The surface this binder covers is a short strand and the helices beside it, a patch that mixes hydrophobic side chains with charged ones. It belongs to a plasmid stabilization system protein from Haliscomenobacter, and the binder is a nanobody. All structures here are modelled, and every verdict on binding is a prediction drawn from those models, not a measurement.

Target sequence: MANSYQIVVTPRAEQKLEDIVFYVKENASEETAEKVRKGILETIKSLAKMPTAHPLVPEISTEQVVFRRIMKWSYRIIYTIKENELTVVVVEINHEKEDLEKLKGVIL

Starting nanobody: QVQLQESGGGLVQAGGSLRLSCAASGGTFSTYAMAWFRQAPGKAREFAAGINWNGSSTDYEDSVKGRFTISRDNAKNTMYLQMNSLKPEDTAVYYCAASLINFPRGAYRASDFDYWGKGTQVTVSS

Folding the sequences together gives this model.
């Protein structure tokens, strides 16, 4: 039976989302920024079901913490799963071209 | 899909108190962040109070801090808003709302909420 997971966003991931939204607002429009924000959040909400269905991110995973990612447009949403708590923790939101190696030791 | 129903609104004298309830059905209540929004006549809907999935984090709009208390009882699938020291400015339709996403804190934006109740009227007379 598939479980429903709660979704928690870290302070870092929340800040990264706000930075993306601000950039889009300044470089396109407020309407476009809201669409981007909504699309990213809808994608995050989909992780409430079957969060293990998305690719691992071995570049930043450790023996202690396994990270996965889901994409929305050019944005990469990085998360881990606390199975004992049925919790998805979104730890990073960035552009697909950003260097994953720079995230080692920075995200939880 | 969760369905939300507010109750407990009514007419009250300034300085009085009311307790609003939001009953949830059709979903897993204990996984949602919950909030109360309110909409005064001729104004935009605004955030009043929010609470995360297990009640460990709450937030309030500045104008209601110290007067309103949000709480939840996950065993009863119900969220509450205790409103004390009511002012005529608190007159509004109060909506409960639910979101799958729990942010650490900060702004509760109406656009982030997926499920909404139909609202309950609170009228504070002077």
């Amino acid at each position: 039976m598939a479980n429903s997971y709660q979704i928690v966003v870290t302070p870092r991931a929340e800040q990264k989302l706000e930075d993306i939204v601000f950039y889009v607002k300044e470089n396109a429009s407020e309407e476009t920024a809201e669409k981007v924000r909504k699309g990213i959040l809808e994608t995050i909400k989909s992780l409430a079901k079957m969060p293990t269905a998305h690719p691992l991110v071995p570049e930043i995973s450790t023996e202690q913490v396994v990270f996965r990612r889901i994409m929305k447009w050019s944005y990469r949403i990085i998360y881990t799963i606390k199975e004992n708590e049925l919790t998805v923790v979104v730890v990073e939101i960035n552009h697909e071209k950003e260097d994953l190696e720079k995230l080692k030791g920075v995200i939880l | 899909q969760v369905q939300l129903q507010e109750s407990g609104g009514g007419l009250v004298q300034a300085g009085g108190s009311l307790r609003l309830s939001c009953a949830a059905s059709g979903g897993t209540f204990s996984t949602y962040a919950m909030a109360w929004f309110r909409q005064a006549p001729g104004k935009a809907r605004e955030f009043a109070a929010g609470i995360n999935w297990n009640g460990s984090s709450t937030d309030y709009e500045d104008s209601v801090k110290g007067r309103f208390t949000i709480s939840r009882d996950n065993a009863k699938n119900t969220m509450y808003l205790q409103m004390n020291s009511l002012k005529p400015e608190d007159t509004a339709v109060y909506y409960c709302a639910a979101s799958l996403i729990n942010f650490p804190r900060g702004a509760y934006r109406a656009s982030d909420f997926d499920y909404w109740g139909k609202g309950t009227q609170v009228t504070v007379s002077s």

Residues are numbered sequentially along each chain, not by an antibody scheme. At the start, the binder's CDR3 loop makes most of the contacts, pairing with the target's strand at I7 and V9 and reaching across to the helices. CDR1 and CDR2 meet the target's Q6. Each variant is built on the best design so far, called the reference, and compared with it.

## R105Q

The binder's R105, in CDR3, only grazes the target's E14. Would the R105Q variant be a stronger or a weaker candidate for binding?

Weaker, the prediction suggests, so R105 stays. The glutamine rests against E14 but is neutral, and a positive charge near that acid may be worth more than the closer contact.

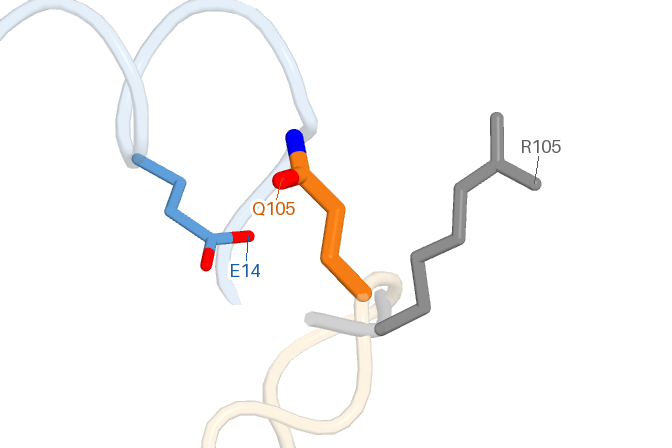
R105Q beside the target's E14, with the old side chain gray, the new one orange and the target's residues blue. In every panel, a dashed line is a polar contact in that particular model; some don't hold up in repeat predictions, and the text doesn't count them.

## I101Y

The binder's I101 sits against L41, I44 and K45 on a target helix. With I101Y, is binding tightened or loosened?

Greatly loosened, by the look of the model, which finds no reliable placement for the binder. This largely hydrophobic spot probably lacks room for a ring with a polar tip. I101 is retained.

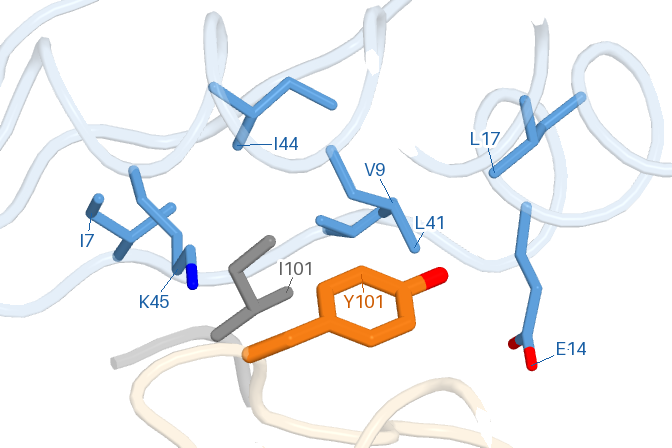
I101Y among target residues including L41, I44 and K45.

## F103E

The ring of the binder's F103 touches the target's V9, E14 and L17. Does F103E make a better or a worse binder?

A much worse one is predicted, with no dependable docking, and F103 remains. Glutamate would put a negative charge among hydrophobic side chains and next to the target's own E14, both likely to be costly.

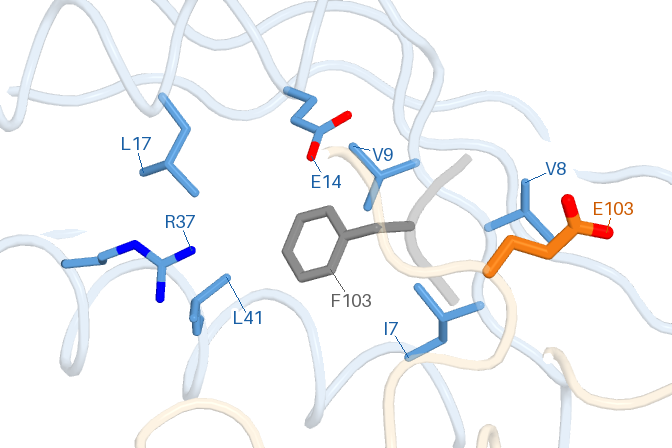
F103E laid onto the reference pose, near the target's V9, E14 and L17.

## L100Y

The binder's L100 leans on the target's K45. Would L100Y be a stronger or a weaker candidate?

Far weaker, as computed, so the change is dropped. The model cannot settle on a bound arrangement, perhaps because a broad, rigid ring fits poorly where an aliphatic chain meets the lysine.

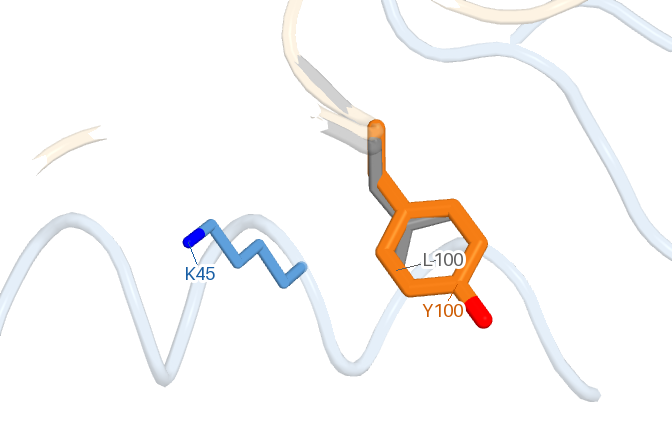
L100Y next to the target's K45.

## N52L/A107M/S111E

The binder's N52 in CDR2, and A107 and S111 in CDR3, have no lasting contact with the target. Does N52L/A107M/S111E tighten or loosen binding?

Seemingly neither, in the prediction, and the reference stands. L52 and M107 stay clear of the target, while E111 just brushes its R37. The binder's W53 and P104 pick up the target's V8, and P104 leaves P11. The changed residues probably sit too far out to matter much.

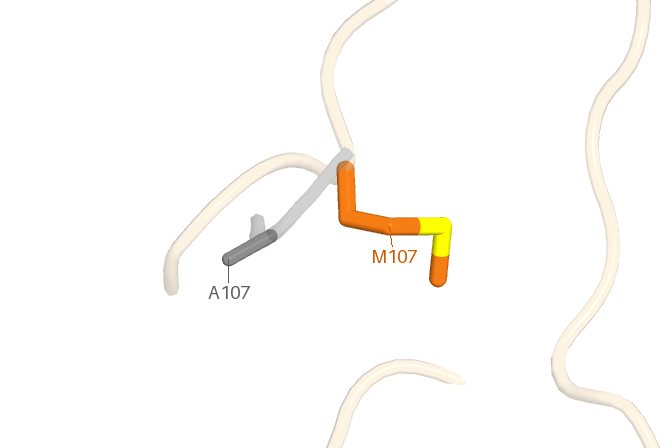
A107M, with no target residue close enough to draw.

## A110E

The binder's A110, in CDR3, also makes no consistent contact. Does A110E give a better or a worse binder?

Neither; predicted binding stays comparable, and the change is not kept. The glutamate finds no partner on the target, which likely explains why the added charge does so little.

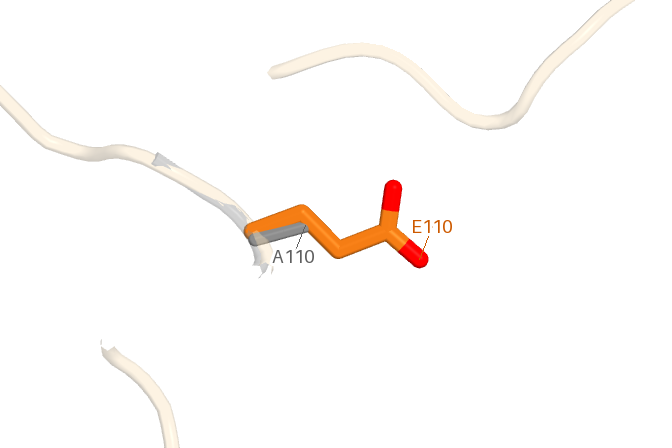
A110E, with no target residue near enough to show.

## N52L/W53Y/F103P

The binder's N52 is off the target, W53 lies against the target's Q6, and F103 meets V9, E14 and L17. Would N52L/W53Y/F103P be a stronger or a weaker candidate?

Much weaker, the model suggests, and without a credible pose the variant is set aside. Proline at 103 is a natural suspect, since it removes the ring and constrains the backbone, but this variant cannot separate the three changes.

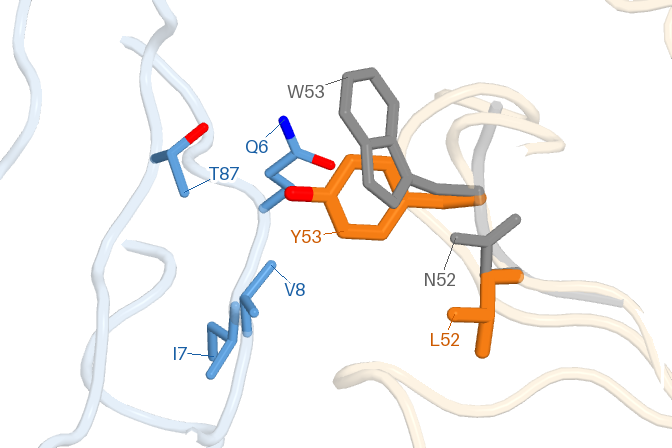
W53Y and N52L laid onto the reference pose, near the target's Q6, I7 and V8.

## D112W

The binder's D112, in CDR3, forms a salt bridge with the target's R37. With D112W, is binding tightened or loosened?

Sharply loosened, according to the prediction, which no longer places the binder with any certainty. Tryptophan gives up the charge pairing and adds considerable bulk, and either could be responsible. D112 stays.

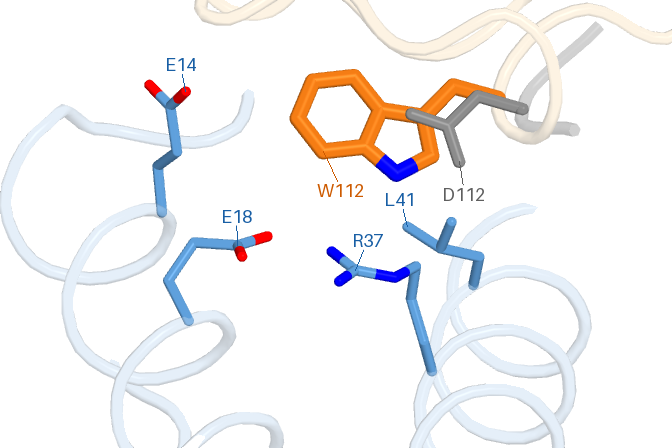
D112W near the target's R37, E14, E18 and L41.

## F103Q/P104S/R105V

In the binder, F103 touches the target's V9, E14 and L17, P104 touches P11 and E14, and R105 skims E14. Does F103Q/P104S/R105V make a better or a worse binder?

A far worse one, as modelled, with no trustworthy complex, so none of the changes is kept. The loop loses a hydrophobic ring, a stiffening proline and a positive charge together, and any of these losses may contribute.

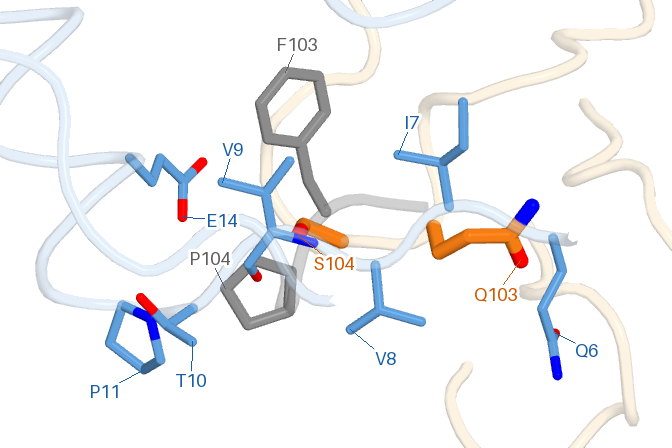
P104S and F103Q laid onto the reference pose, along the target's Q6 to P11 and E14.

## L100M

The binder's L100 still rests on the target's K45. Would L100M be a stronger or a weaker candidate?

Stronger, the prediction says, and this variant becomes the reference. Methionine touches the same lysine, so the contacts alone do not explain the gain. Its flexible, unbranched chain may lie along K45 more comfortably than leucine or tyrosine can.

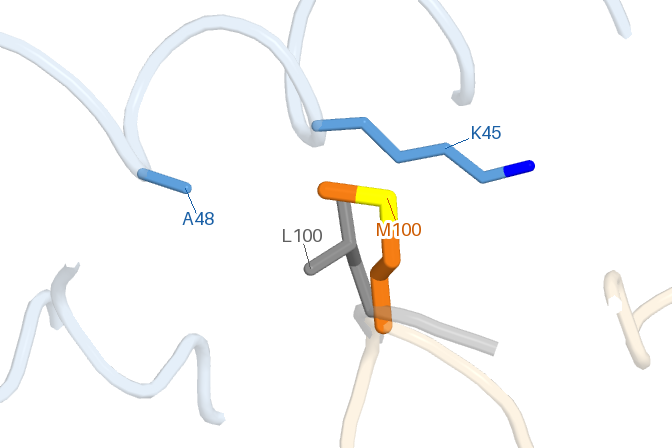
L100M beside the target's K45 and A48.

## D114Y

The binder's D114, in CDR3, makes a salt bridge with the target's K45 but also lies near the like-charged E42. Does D114Y tighten or loosen binding?

It loosens it, by the look of the model, and D114 is retained. The binder adopts a different pose, with the tyrosine against the target's V8, T10 and P11. The salt bridge probably helps orient the binder, outweighing any repulsion from E42.

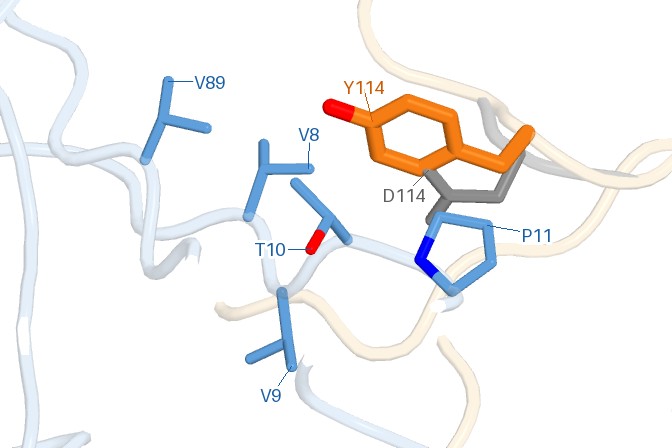
D114Y near the target's V8, T10 and P11, with the old binder laid onto the new pose.

## W53Y

The binder's W53 lies against Q6, at the start of the target's strand. Does W53Y alone give a better or a worse binder?

A better one is predicted, and Y53 joins M100 in the reference. Tyrosine touches both Q6 and V8. Elsewhere, the binder's R109 gains a salt bridge with the target's E18, and D114 nestles against K45. The smaller ring may let the whole binder seat more snugly.

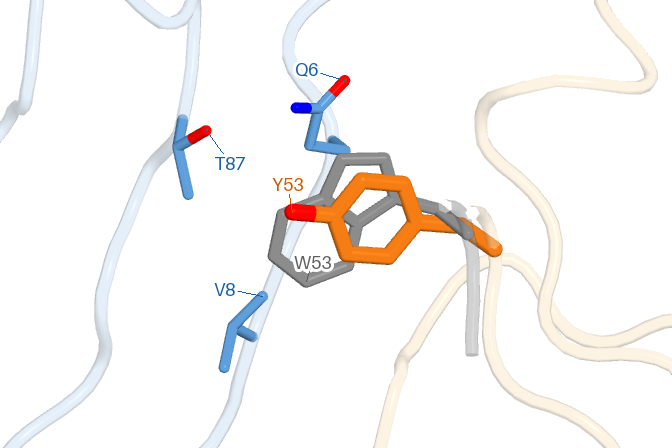
W53Y with the target's Q6, V8 and T87.

## N102L

The binder's N102 pairs backbone to backbone with the target's I7 and V9 and touches V8, while its side chain hydrogen-bonds to the backbone of I7. Would N102L be a stronger or a weaker candidate?

Far weaker, as computed, so N102 stays. Leucine preserves the backbone pairing and the V8 contact, and the binder's I101 now reaches I7, but the side-chain hydrogen bond is gone. That loss may contribute, as may an awkward fit of the branched chain.

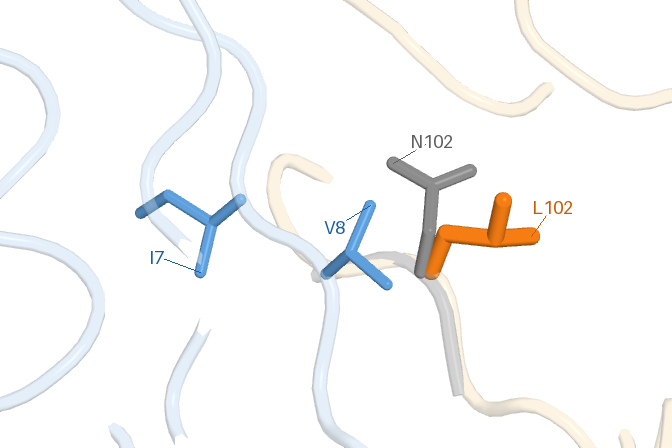
N102L against the target's I7 and V8.

## N102M

The same N102 holds the target's strand through both its backbone and its side chain. With N102M, is binding tightened or loosened?

Loosened in the model, though less than with leucine, and the reference is unchanged. Methionine also keeps the pairing and the V8 contact while losing the side-chain bond, and the binder's P104 gains the target's T10. The milder penalty suggests that shape matters here too.

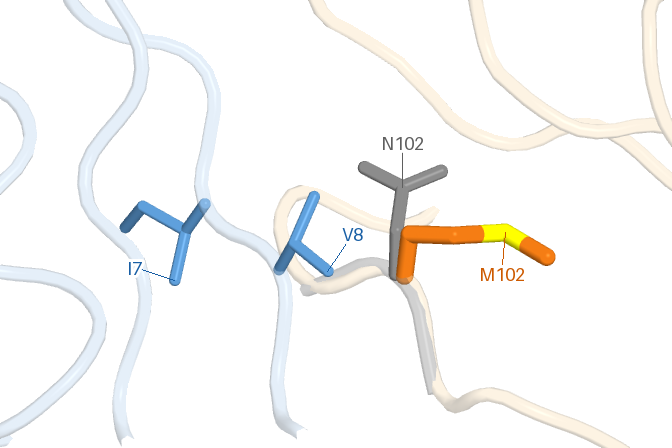
N102M against the target's I7 and V8.

## Y53N/M100I/A107P

In the reference, the binder's Y53 touches the target's Q6 and V8, M100 touches K45, and A107 now meets E14. Does Y53N/M100I/A107P make a better or a worse binder?

A worse one, by prediction, and it is discarded. N53 hydrogen-bonds to Q6, and I100 keeps K45 while adding a backbone bond to I7. However, N53 misses V8, P107 leaves E14, and the binder's P104 loses V9. The new bonds apparently do not repay the lost packing, though no single change can be blamed.

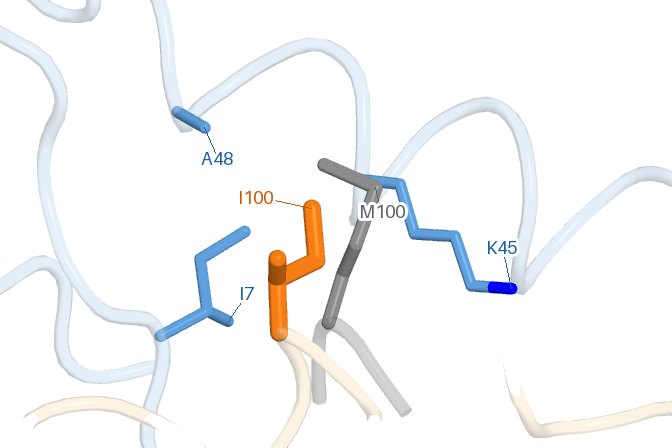
M100I with the target's I7, K45 and A48.

## F103L

The binder's F103 now sits among the target's V9, E14 and L41. Would F103L be a stronger or a weaker candidate?

Weaker, the model indicates, so F103 remains. Leucine holds V9 and E14 but falls short of L41. The loop adjusts: P104 trades the target's E14 for T10, and R105 gains P11 and a backbone hydrogen bond to E14. Leucine is plausibly greasy enough for this hollow but too small to fill it.

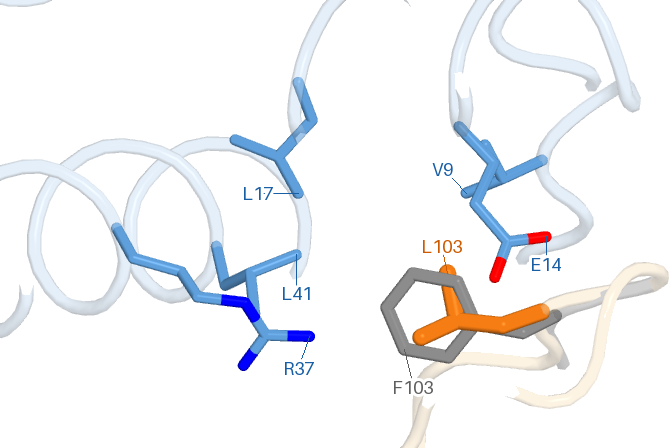
F103L among the target's V9, E14, L17, R37 and L41.

## I101F/R109E/S111N

The binder's I101 touches the target's V9, L41, I44 and K45. R109 forms a salt bridge with E18 and lies against the like-charged R37, while S111 grazes E34. Does I101F/R109E/S111N tighten or loosen binding?

It loosens it severely in the prediction, leaving no convincing pose, and the reference holds. A ring at 101 echoes I101Y, and E109 could repel E18, but the individual effects are unresolved.

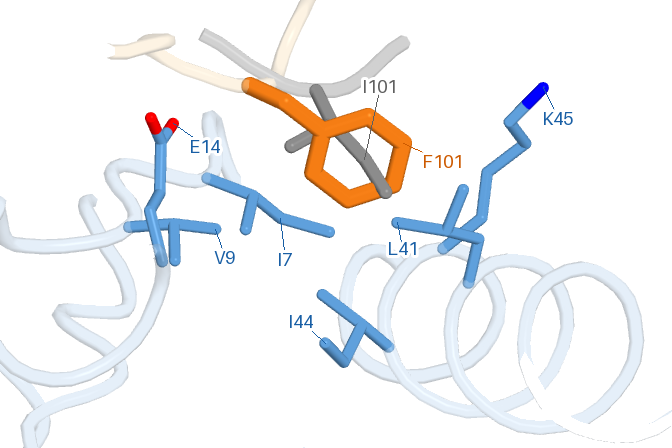
I101F among target residues including V9, L41, I44 and K45.

## Y53F/N102Y/F103W

The binder's Y53 touches the target's Q6 and V8, N102 bonds to the strand at I7 and V9, and F103 meets V9, E14 and L41. Does Y53F/N102Y/F103W give a better or a worse binder?

A better one, as modelled, and all three changes enter the reference. F53 keeps only Q6. Y102 retains the backbone pairing and lies on V8 without asparagine's side-chain bond, so that bond is not essential. W103 touches the same residues as phenylalanine.

Elsewhere, the binder's S30 gains a backbone hydrogen bond to Q6 and T31 reaches S4, while I101 trades L41 for I7 and P104 loses V9 and P11. Larger rings may cover the strand and fill the hollow better, but the credit belongs to the combination.

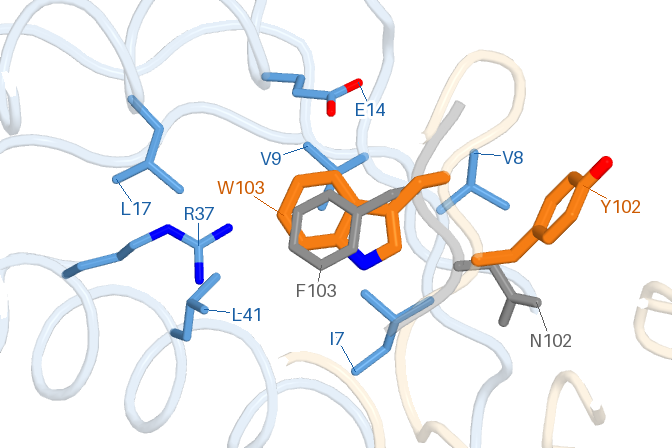
F103W and N102Y with target residues including I7, V8, V9, E14 and L41.

## Y102I

The binder's Y102 pairs with the target's I7 and V9 and rests on V8. Would Y102I be a stronger or a weaker candidate?

Much weaker, the prediction says, so Y102 stays. Isoleucine keeps those contacts, and the binder's P104 picks up P11 and E14, but the links from S30 to Q6, T31 to S4 and I101 to I7 vanish. As with leucine, a branched aliphatic chain seems to suit this position poorly.

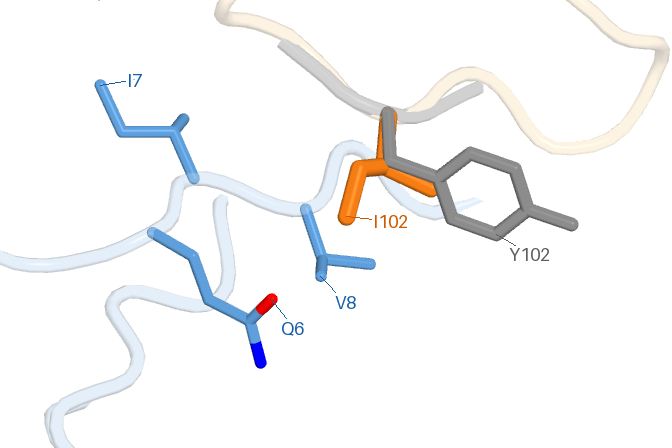
Y102I beside the target's Q6, I7 and V8.

## The resulting design

The best design carries W53F/L100M/N102Y/F103W. It is predicted to bind far better than the starting nanobody, and its interface is modelled with confidence.

Final sequence: QVQLQESGGGLVQAGGSLRLSCAASGGTFSTYAMAWFRQAPGKAREFAAGINFNGSSTDYEDSVKGRFTISRDNAKNTMYLQMNSLKPEDTAVYYCAASMIYWPRGAYRASDFDYWGKGTQVTVSS

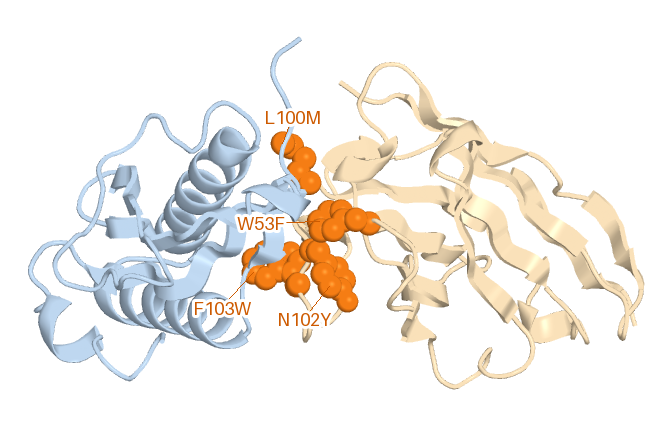
The final complex, with the target pale blue, the binder pale orange and the side chains that differ from the start as orange spheres.

## What this target wants

The predictions favor a CDR3 that pairs its backbone with the target's I7 and V9 and sets well-fitted hydrophobic side chains around that pairing. In the binder, that means a flexible methionine at 100 along the target's K45, isoleucine at 101 against I44 and the strand, and a large aromatic at 103 among V9, E14 and L41. Position 102, over V8, does best with tyrosine, seen alongside F53 and W103, and asparagine also serves. At 53, a single aromatic ring suits the target's Q6.

Around this core, the models favor keeping the binder's charges: D112 for the target's R37, D114 for K45, R109 for E18, and R105 near E14. They disfavor tyrosine at 100, rings at 101, aliphatic chains at 102 (especially branched ones), smaller or polar residues at 103, and aromatics in place of either aspartate. Changes at positions that do not reach the target, such as 110, are predicted to offer little.